# Design review: a minibinder for an Aspergillus NAD(P)-binding protein

The target is an NAD(P)-binding protein from Aspergillus.

Target sequence: MSSPTIYLITGASRGIGLSLTQTLLLRPNTIVIATMRNPITNSLYTNPPPTSPTSTFILLPLDIQSTTSITNAIETLKSTHHITHIDTVISNAGYYNDATHRVDNIPLDTVQLHFDVNTLGVIRLFQGVYDMLKKSTKPVFVTVSSFLGSIGGLEEEFFPGAAYGVSKAAGNWVTRKMHVENEGMVCFMVHPG

Starting binder sequence: LAKYFVYIEFKDKDMTFKDFADVLAKALDKFSEGVTPEEFKEKVYEEAGGYEIEIRVYDPDAN

Here is the predicted structure of the unmutated complex.
């Protein structure tokens, strides 16, 4: 007998987050905590994904711009779902909304917004899930990032995206720092193509 | 594998979200198996099924 493997995924309403949710729920003995800002308006609320008979789908609101939202999600996991640890957190929620500005003219409030979501959001999430990750025997924190945030690849970039790129480069640095600071925890990055 | 920093870049434009999710889910299993960096790369490349991916593993004790 073994306890289930427990995944938490942010930005699970569509795209990569939804696909990860669907893929992982087909595994036996798995709990997938799918999170998004407004789950009640998402089709997963009324039409849960196909789920293995020994696995569990949990759908919760979680806004990475809000420490309170994250705290509430963790409290719901403890009180309602009796979840005391999380094995893998996939930080997939992000924001991209400026493909045209160059560094010399990008509005700074746009840069701040991307930073708040893509960098501070990763930090808020990590802080919120930290205690539950530390209770796992093999904790993993995955940051879904972008090639547009690669400093080494800047000469190869074909599209503007300075606000996004800066925010993702900072998030990449933070993810590596979290890994260095936490022996026994794996923190790593993926760049979906 | 837990002491190493891992970076995975999916470079293949033909990958669907499902393809990405399948490969990433398999890679996550390898962190829990305690494999070496070389075993990790080999297994993830096999699961990628010919899609172009790049895996870098950094040893925090090396310079």
């Amino acid at each position: 007998m073994s306890s289930p493997t427990i995944y938490l995924i942010t930005g699970a309403s569509r795209g990569i987050g939804l696909s990860l949710t669907q893929t992982l729920l087909l595994r036996p003995n798995t709990i997938v905590i799918a999170t998004m800002r407004n789950p009640i308006t998402n089709s997963l609320y009324t039409n849960p994904p196909p789920t293995s008979p020994t696995s569990t789908f949990i759908l919760l609101p979680l806004d990475i711009q809000s420490t309170t939202s994250i705290t509430n999600a963790i409290e719901t996991l403890k009180s309602t779902h009796h979840i005391t640890h999380i094995d893998t957190v996939i930080s997939n929620a992000g924001y991209y909304n400026d493909a045209t500005h160059r560094v010399d003219n990008i509005p700074l409030d746009t840069v701040q917004l991307h930073f708040d979501v893509n960098t501070l959001g990763v930090i808020r999430l990590f802080q919120g899930v930290y205690d539950m990750l530390k209770k796992s025997t093999k904790p993993v924190f995955v940051t879904v990032s972008s090639f547009l945030g690669s400093i080494g690849g800047l000469e190869e970039e074909f599209f503007p995206g300075a606000a996004y790129g800066v925010s993702k480069a900072a998030g990449n640095w933070v993810t590596r720092k979290m890994h260095v600071e936490n022996e026994g925890m794996v923190c790593f990055m993926v760049h979906p193509g | 594998l837990a002491k190493y920093f891992v970076y995975i870049e999916f470079k293949d434009k033909d990958m669907t979200f499902k393809d990405f999710a399948d490969v990433l889910a398999k890679a996550l299993d390898k962190f829990s198996e305690g494999v070496t960096p070389e075993e990790f790369k080999e297994k993830v490349y096999e699961e990628a099924g010919g899609y172009e991916i790049e895996i870098r593993v950094y040893d925090p004790d090396a310079n």

All structures and binding outcomes here are computed predictions, not measurements.

## 1. D22N

The binder's D22, in its first helix, hydrogen-bonds to target T23. Once D22N is made, binding is expected to stay about level with the starting design, which remains the baseline. N22 only grazes T23, suggesting that neither the charge nor this hydrogen bond contributes much.

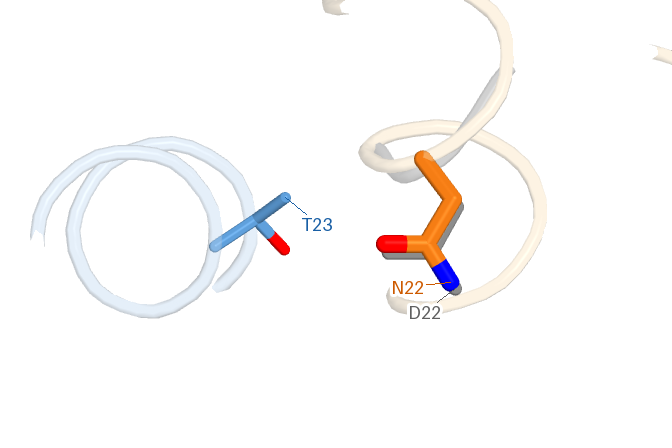
D22N beside target T23, with the old side chain gray, the new one orange and the target blue. The close-ups each come from a single predicted structure, whose polar contacts are dashed; a bond that most other predictions lack is treated as absent in the text.

## 2. D29P

Farther along that helix, binder D29 forms a salt bridge with target R27. As a result of D29P, predicted affinity decreases, and D29 stays. Proline makes only faint contact with target Y7 and R27, and binder A25 loses its backbone hydrogen bond to R27. Lost polar contacts and helix strain are plausible costs in this baseline.

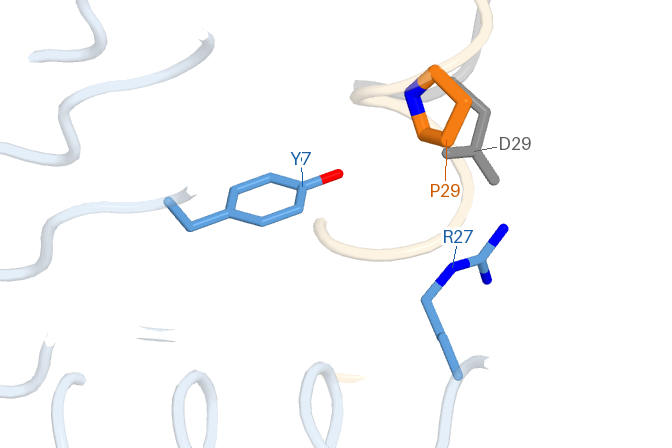
D29P with target Y7 and R27.

## 3. L24I

The binder's helical L24 rests against target L20, F188 and V190. Carrying L24I, the binder is predicted to bind better and becomes the new baseline. I24 keeps L20 and V190 but leaves F188, while backbone hydrogen bonds to target H179 and G193 disappear elsewhere. These losses do not explain the gain, though isoleucine's shape may suit this hydrophobic patch.

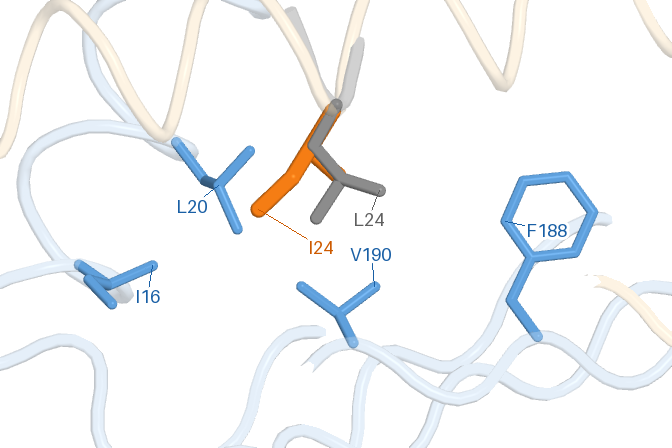
L24I among target I16, L20, F188 and V190.

## 4. A2L

A2, in the binder's N-terminal loop, lightly touches target M185 and V186. Should the binder carry A2L, its affinity is predicted to fall sharply, so the change is dropped. L2 merely brushes target H179 and V186, and binder S32 trades its backbone hydrogen bond to target K138 for packing. Leucine may shift the loop, but the contacts hardly account for so large a loss.

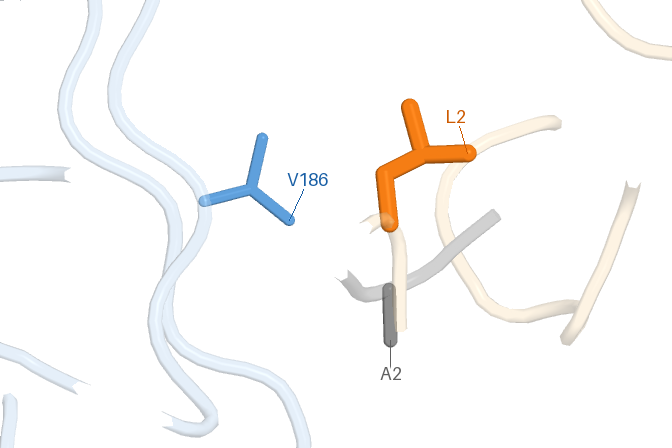
A2L next to target V186.

## 5. F31L

Binder F31, late in the helix, lies against the target's strand residues V140, V186 and F188. F31L makes for a better predicted binder and joins L24I in the baseline. L31 retains V186 and F188, while binder Y7 and I8 gain packing on target M189 and F188, respectively. The smaller hydrophobic side chain may let the binder's first strand settle closer.

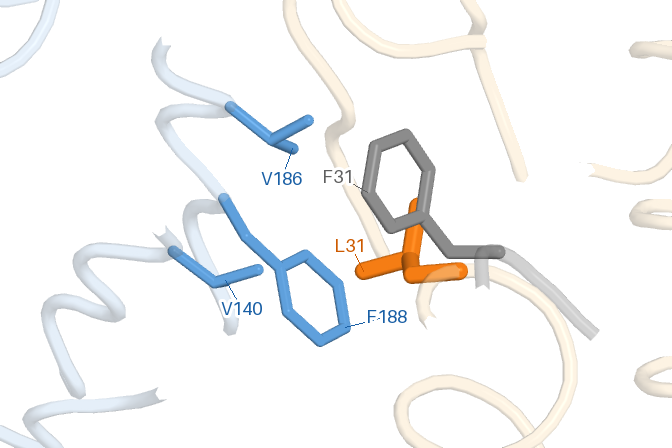
F31L with target V140, V186 and F188.

## 6. E33S

The binder's helical E33 makes only marginal contact with target K138. With E33S in place, binding is expected to decrease relative to the baseline, so E33 is kept. S33 has no stable target contact, and binder V6 loses its backbone pairing with target C187. Glutamate may help through attraction to the lysine, or by supporting the helix better than serine.

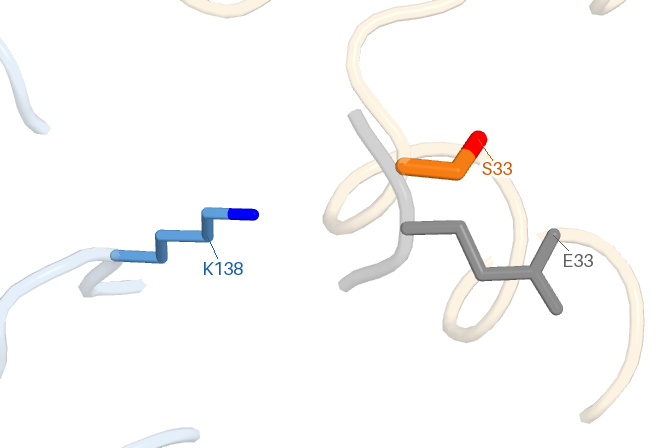
E33S near target K138.

## 7. L28V/E33R

In the binder's helix, L28 contacts target Y7, T88 and F188, while E33 skims target K138. As a result of L28V/E33R, modelled affinity drops steeply, and neither change is kept. V28 reaches only T88, R33 finds no steady partner, and backbone hydrogen bonds to target H179 and C187 are lost. Valine may be too short, or arginine may repel K138; the trial cannot separate them.

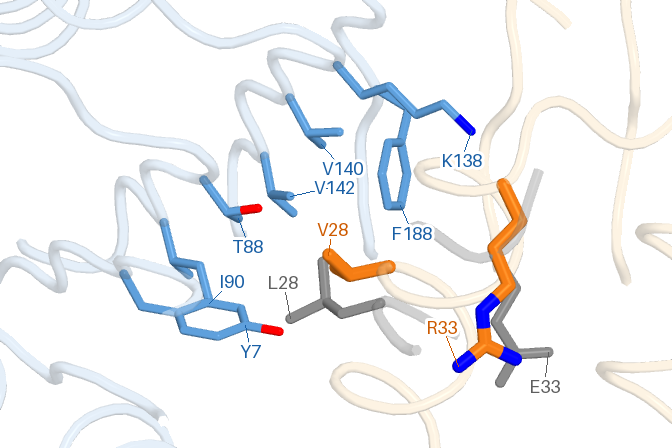
L28V/E33R with target Y7, T88, I90, K138, V140, V142 and F188.

## 8. Y4K/I24F

Binder loop residue Y4 sits loosely by target H179, V186 and C187, and I24 contacts target L20 and V190. Carrying Y4K/I24F, the binder is severely impaired in predicted binding, so the baseline stands. K4 makes a backbone hydrogen bond to H179 and F24 adds target V142 and F188, but binder V6 loses its pairing with target C187 and M189. The bulky ring may pry the strands apart, although Y4K could also be responsible.

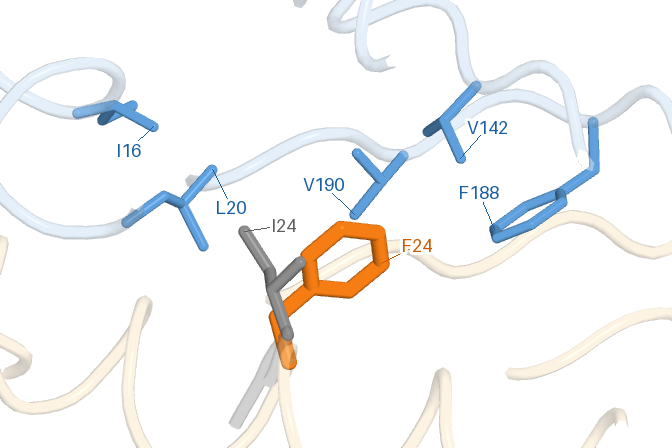
I24F among target I16, L20, V142, F188 and V190.

## 9. A21H

The binder's helical A21 nestles against S19 and L20 in a target helix. Should the binder carry A21H, its computed affinity falls far below the baseline, and alanine stays. The variant cannot be placed reliably on the target, so its contacts are unknown. The helices probably meet too closely to admit histidine.

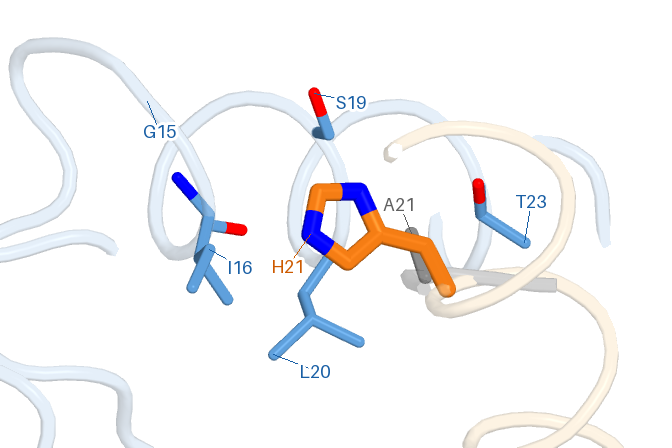
A21H with target G15, I16, S19, L20 and T23.

## 10. E9D/A27L

E9 in the binder's first strand leans on target H191, and A27 in its helix touches target F188. E9D/A27L makes for a much worse predicted binder and is set aside. D9 still meets H191, but L27 has no lasting target contact, and binder V6 loses its contacts with target C187 and F188. Leucine may not fit where alanine does, though the shorter acid may share the blame.

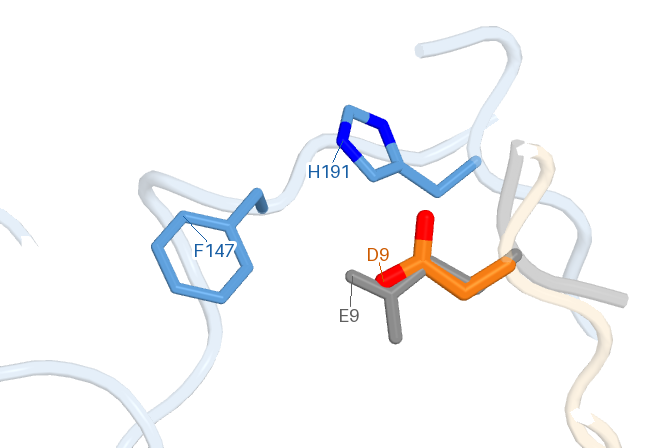
E9D beside target F147 and H191.

## 11. V6I

Binder V6 pairs its strand backbone with target C187 and M189 and rests on F188. Once V6I is introduced, binding is expected to remain near the baseline, which keeps valine. I6 retains F188 and M189 but loses the C187 bond, while binder L31 picks up target V140. The site appears to tolerate a slightly larger branched residue without benefiting.

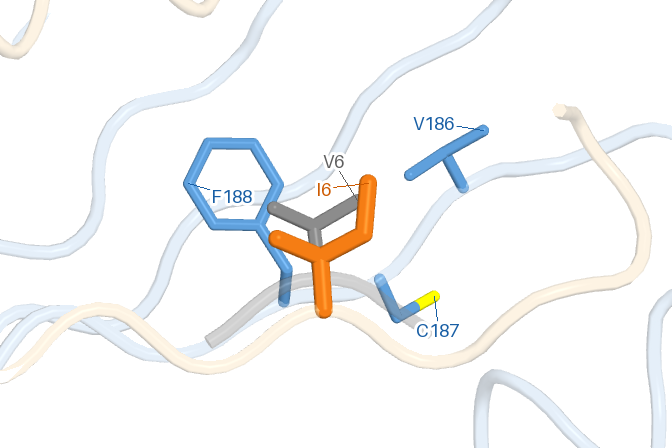
V6I with target V186, C187 and F188.

## 12. A2I/V6M

Binder A2 grazes target H179 and G184 through V186, while V6 engages target C187, F188 and M189. As a result of A2I/V6M, predicted affinity decreases greatly, and the baseline is retained. I2 packs against V186, M6 keeps F188 and M189 but not C187, and binder A27 loses F188. V6I loses the same C187 bond harmlessly, so bulk at position 2 or methionine's weaker strand preference seems a likelier cause.

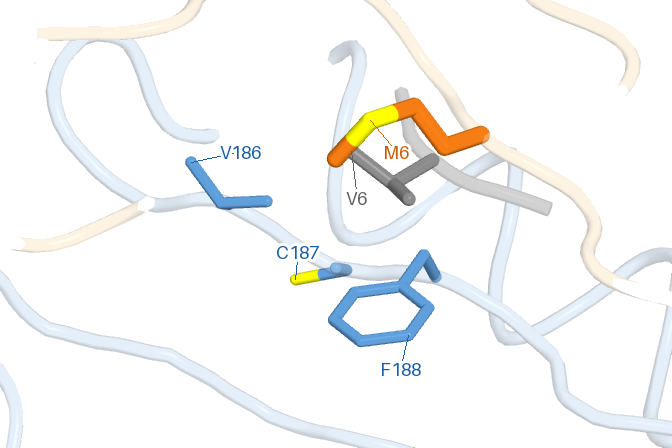
V6M with target V186, C187 and F188.

## 13. Y7E/F20M

The binder's strand residue Y7 covers target M189 and H191, and its helical F20 meets target I16 and P192. Carrying Y7E/F20M, the binder improves in predicted binding, and both changes enter the baseline. E7 keeps only M189 and M20 only P192, while binder I24 gains I16. Flexible methionine may ease helix packing, or glutamate may suit the nearby histidine, but neither effect is isolated.

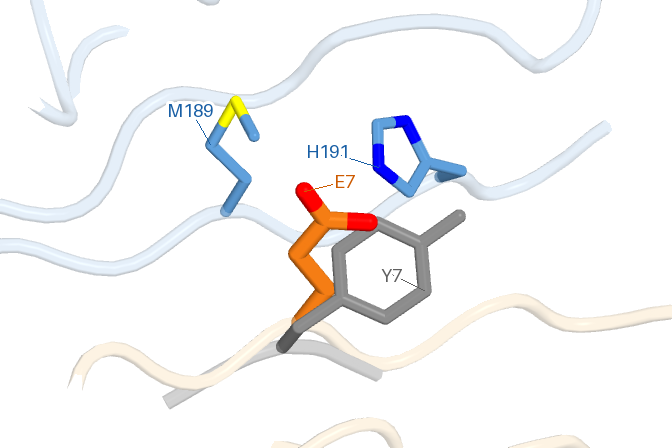
Y7E beside target M189 and H191.

## 14. Y58N

Y58, in the binder's second strand, lies against target R176. Should the binder carry Y58N, its affinity is expected to hold roughly steady, so the baseline keeps tyrosine. N58 still contacts R176, and binder E7 gains a hydrogen bond to target H191. An aromatic ring seems unnecessary here.

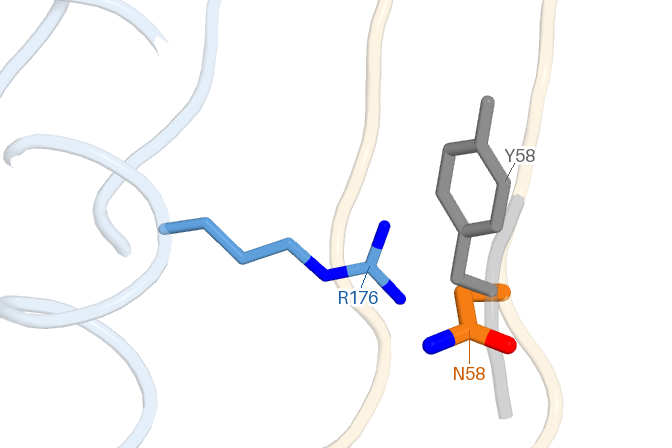
Y58N next to target R176.

## 15. A2V/D29P

Binder A2 brushes target H179, M185 and V186, and D29 forms its salt bridge with target R27. A2V/D29P makes for essentially unchanged predicted binding and is not adopted. V2 packs against target G184 and V186, P29 scarcely reaches R27, and binder S32 loses its hydrogen bond to target K138. Since D29P alone is unfavorable in trial 2, valine may compensate, or this baseline may tolerate proline better.

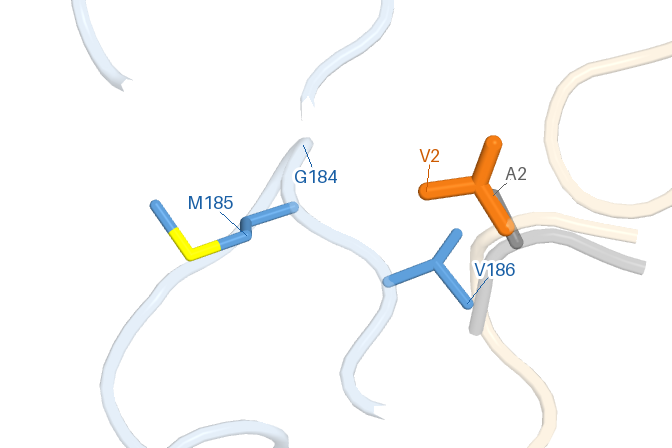
A2V with target G184, M185 and V186.

## 16. L28I/S32I

In the binder's helix, L28 contacts target T88 and F188, and S32 makes a backbone hydrogen bond to target K138. With L28I/S32I in place, binding is expected to increase, and this variant becomes the baseline. I28 contacts target V142 and F188, and I32 packs against target K138 and V140. Binder L1 also gains target K138 and V186, and E7 hydrogen-bonds to target H191. Better coverage of the hydrophobic sheet is a likely reason, with credit going to the pair.

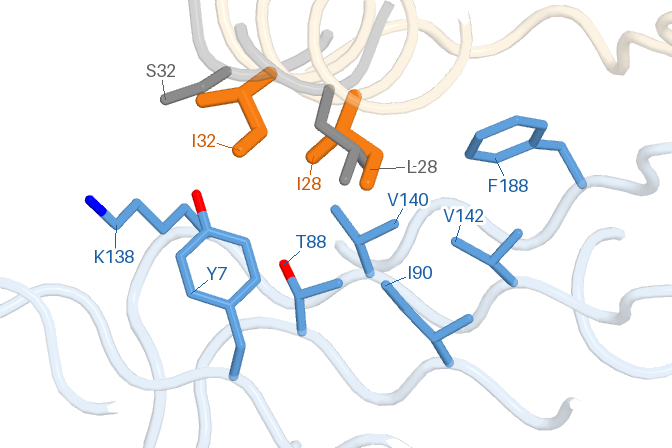
L28I/S32I with target Y7, T88, I90, K138, V140, V142 and F188.

## 17. F10R

Binder F10 pairs its strand backbone with target H191 and rests on P192. After F10R, predicted affinity holds about level, and phenylalanine stays. R10 keeps both contacts and adds a hydrogen bond to the P192 backbone, while binder E7 loses its bond to H191. Backbone pairing may matter more here than side-chain identity.

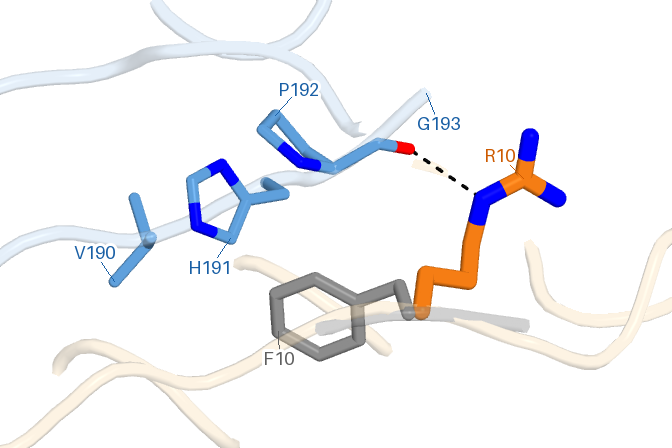
F10R with target V190, H191, P192 and G193.

## 18. I24T

Binder I24 now touches target I16, L20 and V190. Carrying I24T, the binder is about unchanged in predicted binding, so the baseline keeps isoleucine. T24 retains only L20, while binder D22 hydrogen-bonds to target T23. Alongside the leucine and phenylalanine variants, this suggests that a compact, beta-branched shape matters more than extensive contact.

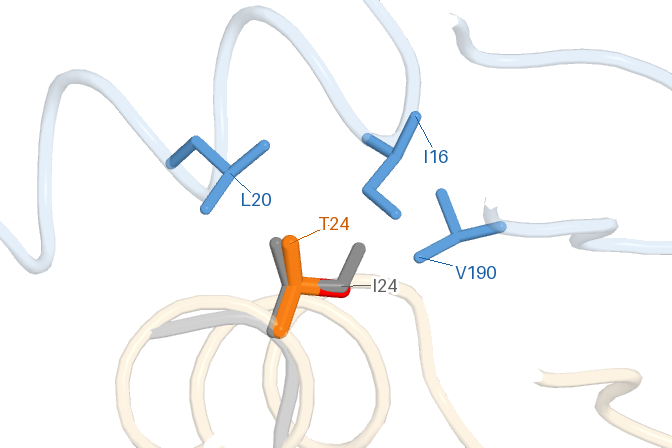
I24T among target I16, L20 and V190.

## The resulting design and what the target favors

The best design is that of trial 16, carrying Y7E/F20M/L24I/L28I/F31L/S32I. It is predicted to bind far better than the start, with a confidently modelled interface.

Final binder sequence: LAKYFVEIEFKDKDMTFKDMADVIAKAIDKLIEGVTPEEFKEKVYEEAGGYEIEIRVYDPDAN

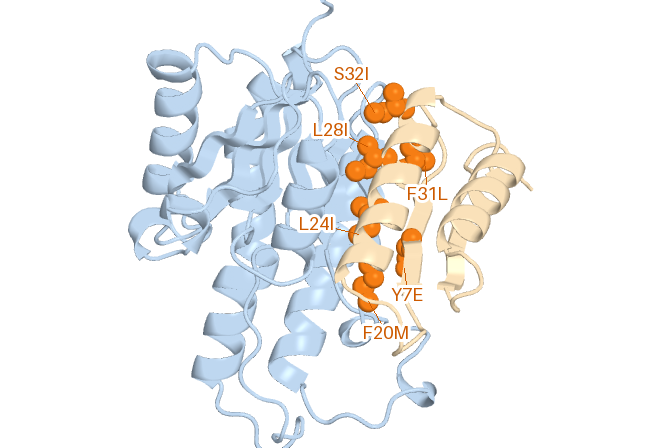
The final complex, with the target pale blue, the binder pale orange and side chains that differ from the start as orange spheres.

The predictions favor a binder that extends the target's sheet, with V6, I8 and F10 pairing along the backbone of target M189 and H191. Binder F5 lies between that strand and the target helix bearing T175, R176 and H179, and binder F17 meets target G15 and I16; neither is varied. Position 6 accepts valine or isoleucine, while positions 10, 22 and 58 tolerate the polar replacements tried.

Along the binder's helix, the predictions favor moderately sized side chains over the hydrophobic surface around target L20, V140, V142, F188 and V190. That means isoleucine or threonine at 24, leucine at 31, and isoleucines together at 28 and 32. Methionine at 20 is favored in combination with glutamate at 7. Alanine at 21 and the acids at 29 and 33 are worth keeping.

The predictions argue against histidine at 21, leucine at 2 and serine at 33, and proline at 29 is a risk. Phenylalanine at 24, leucine at 27, valine at 28 and methionine at 6 are suspect, although each is tested only in a pair. Overall, a fit that preserves the central strand pairing appears more valuable than added bulk.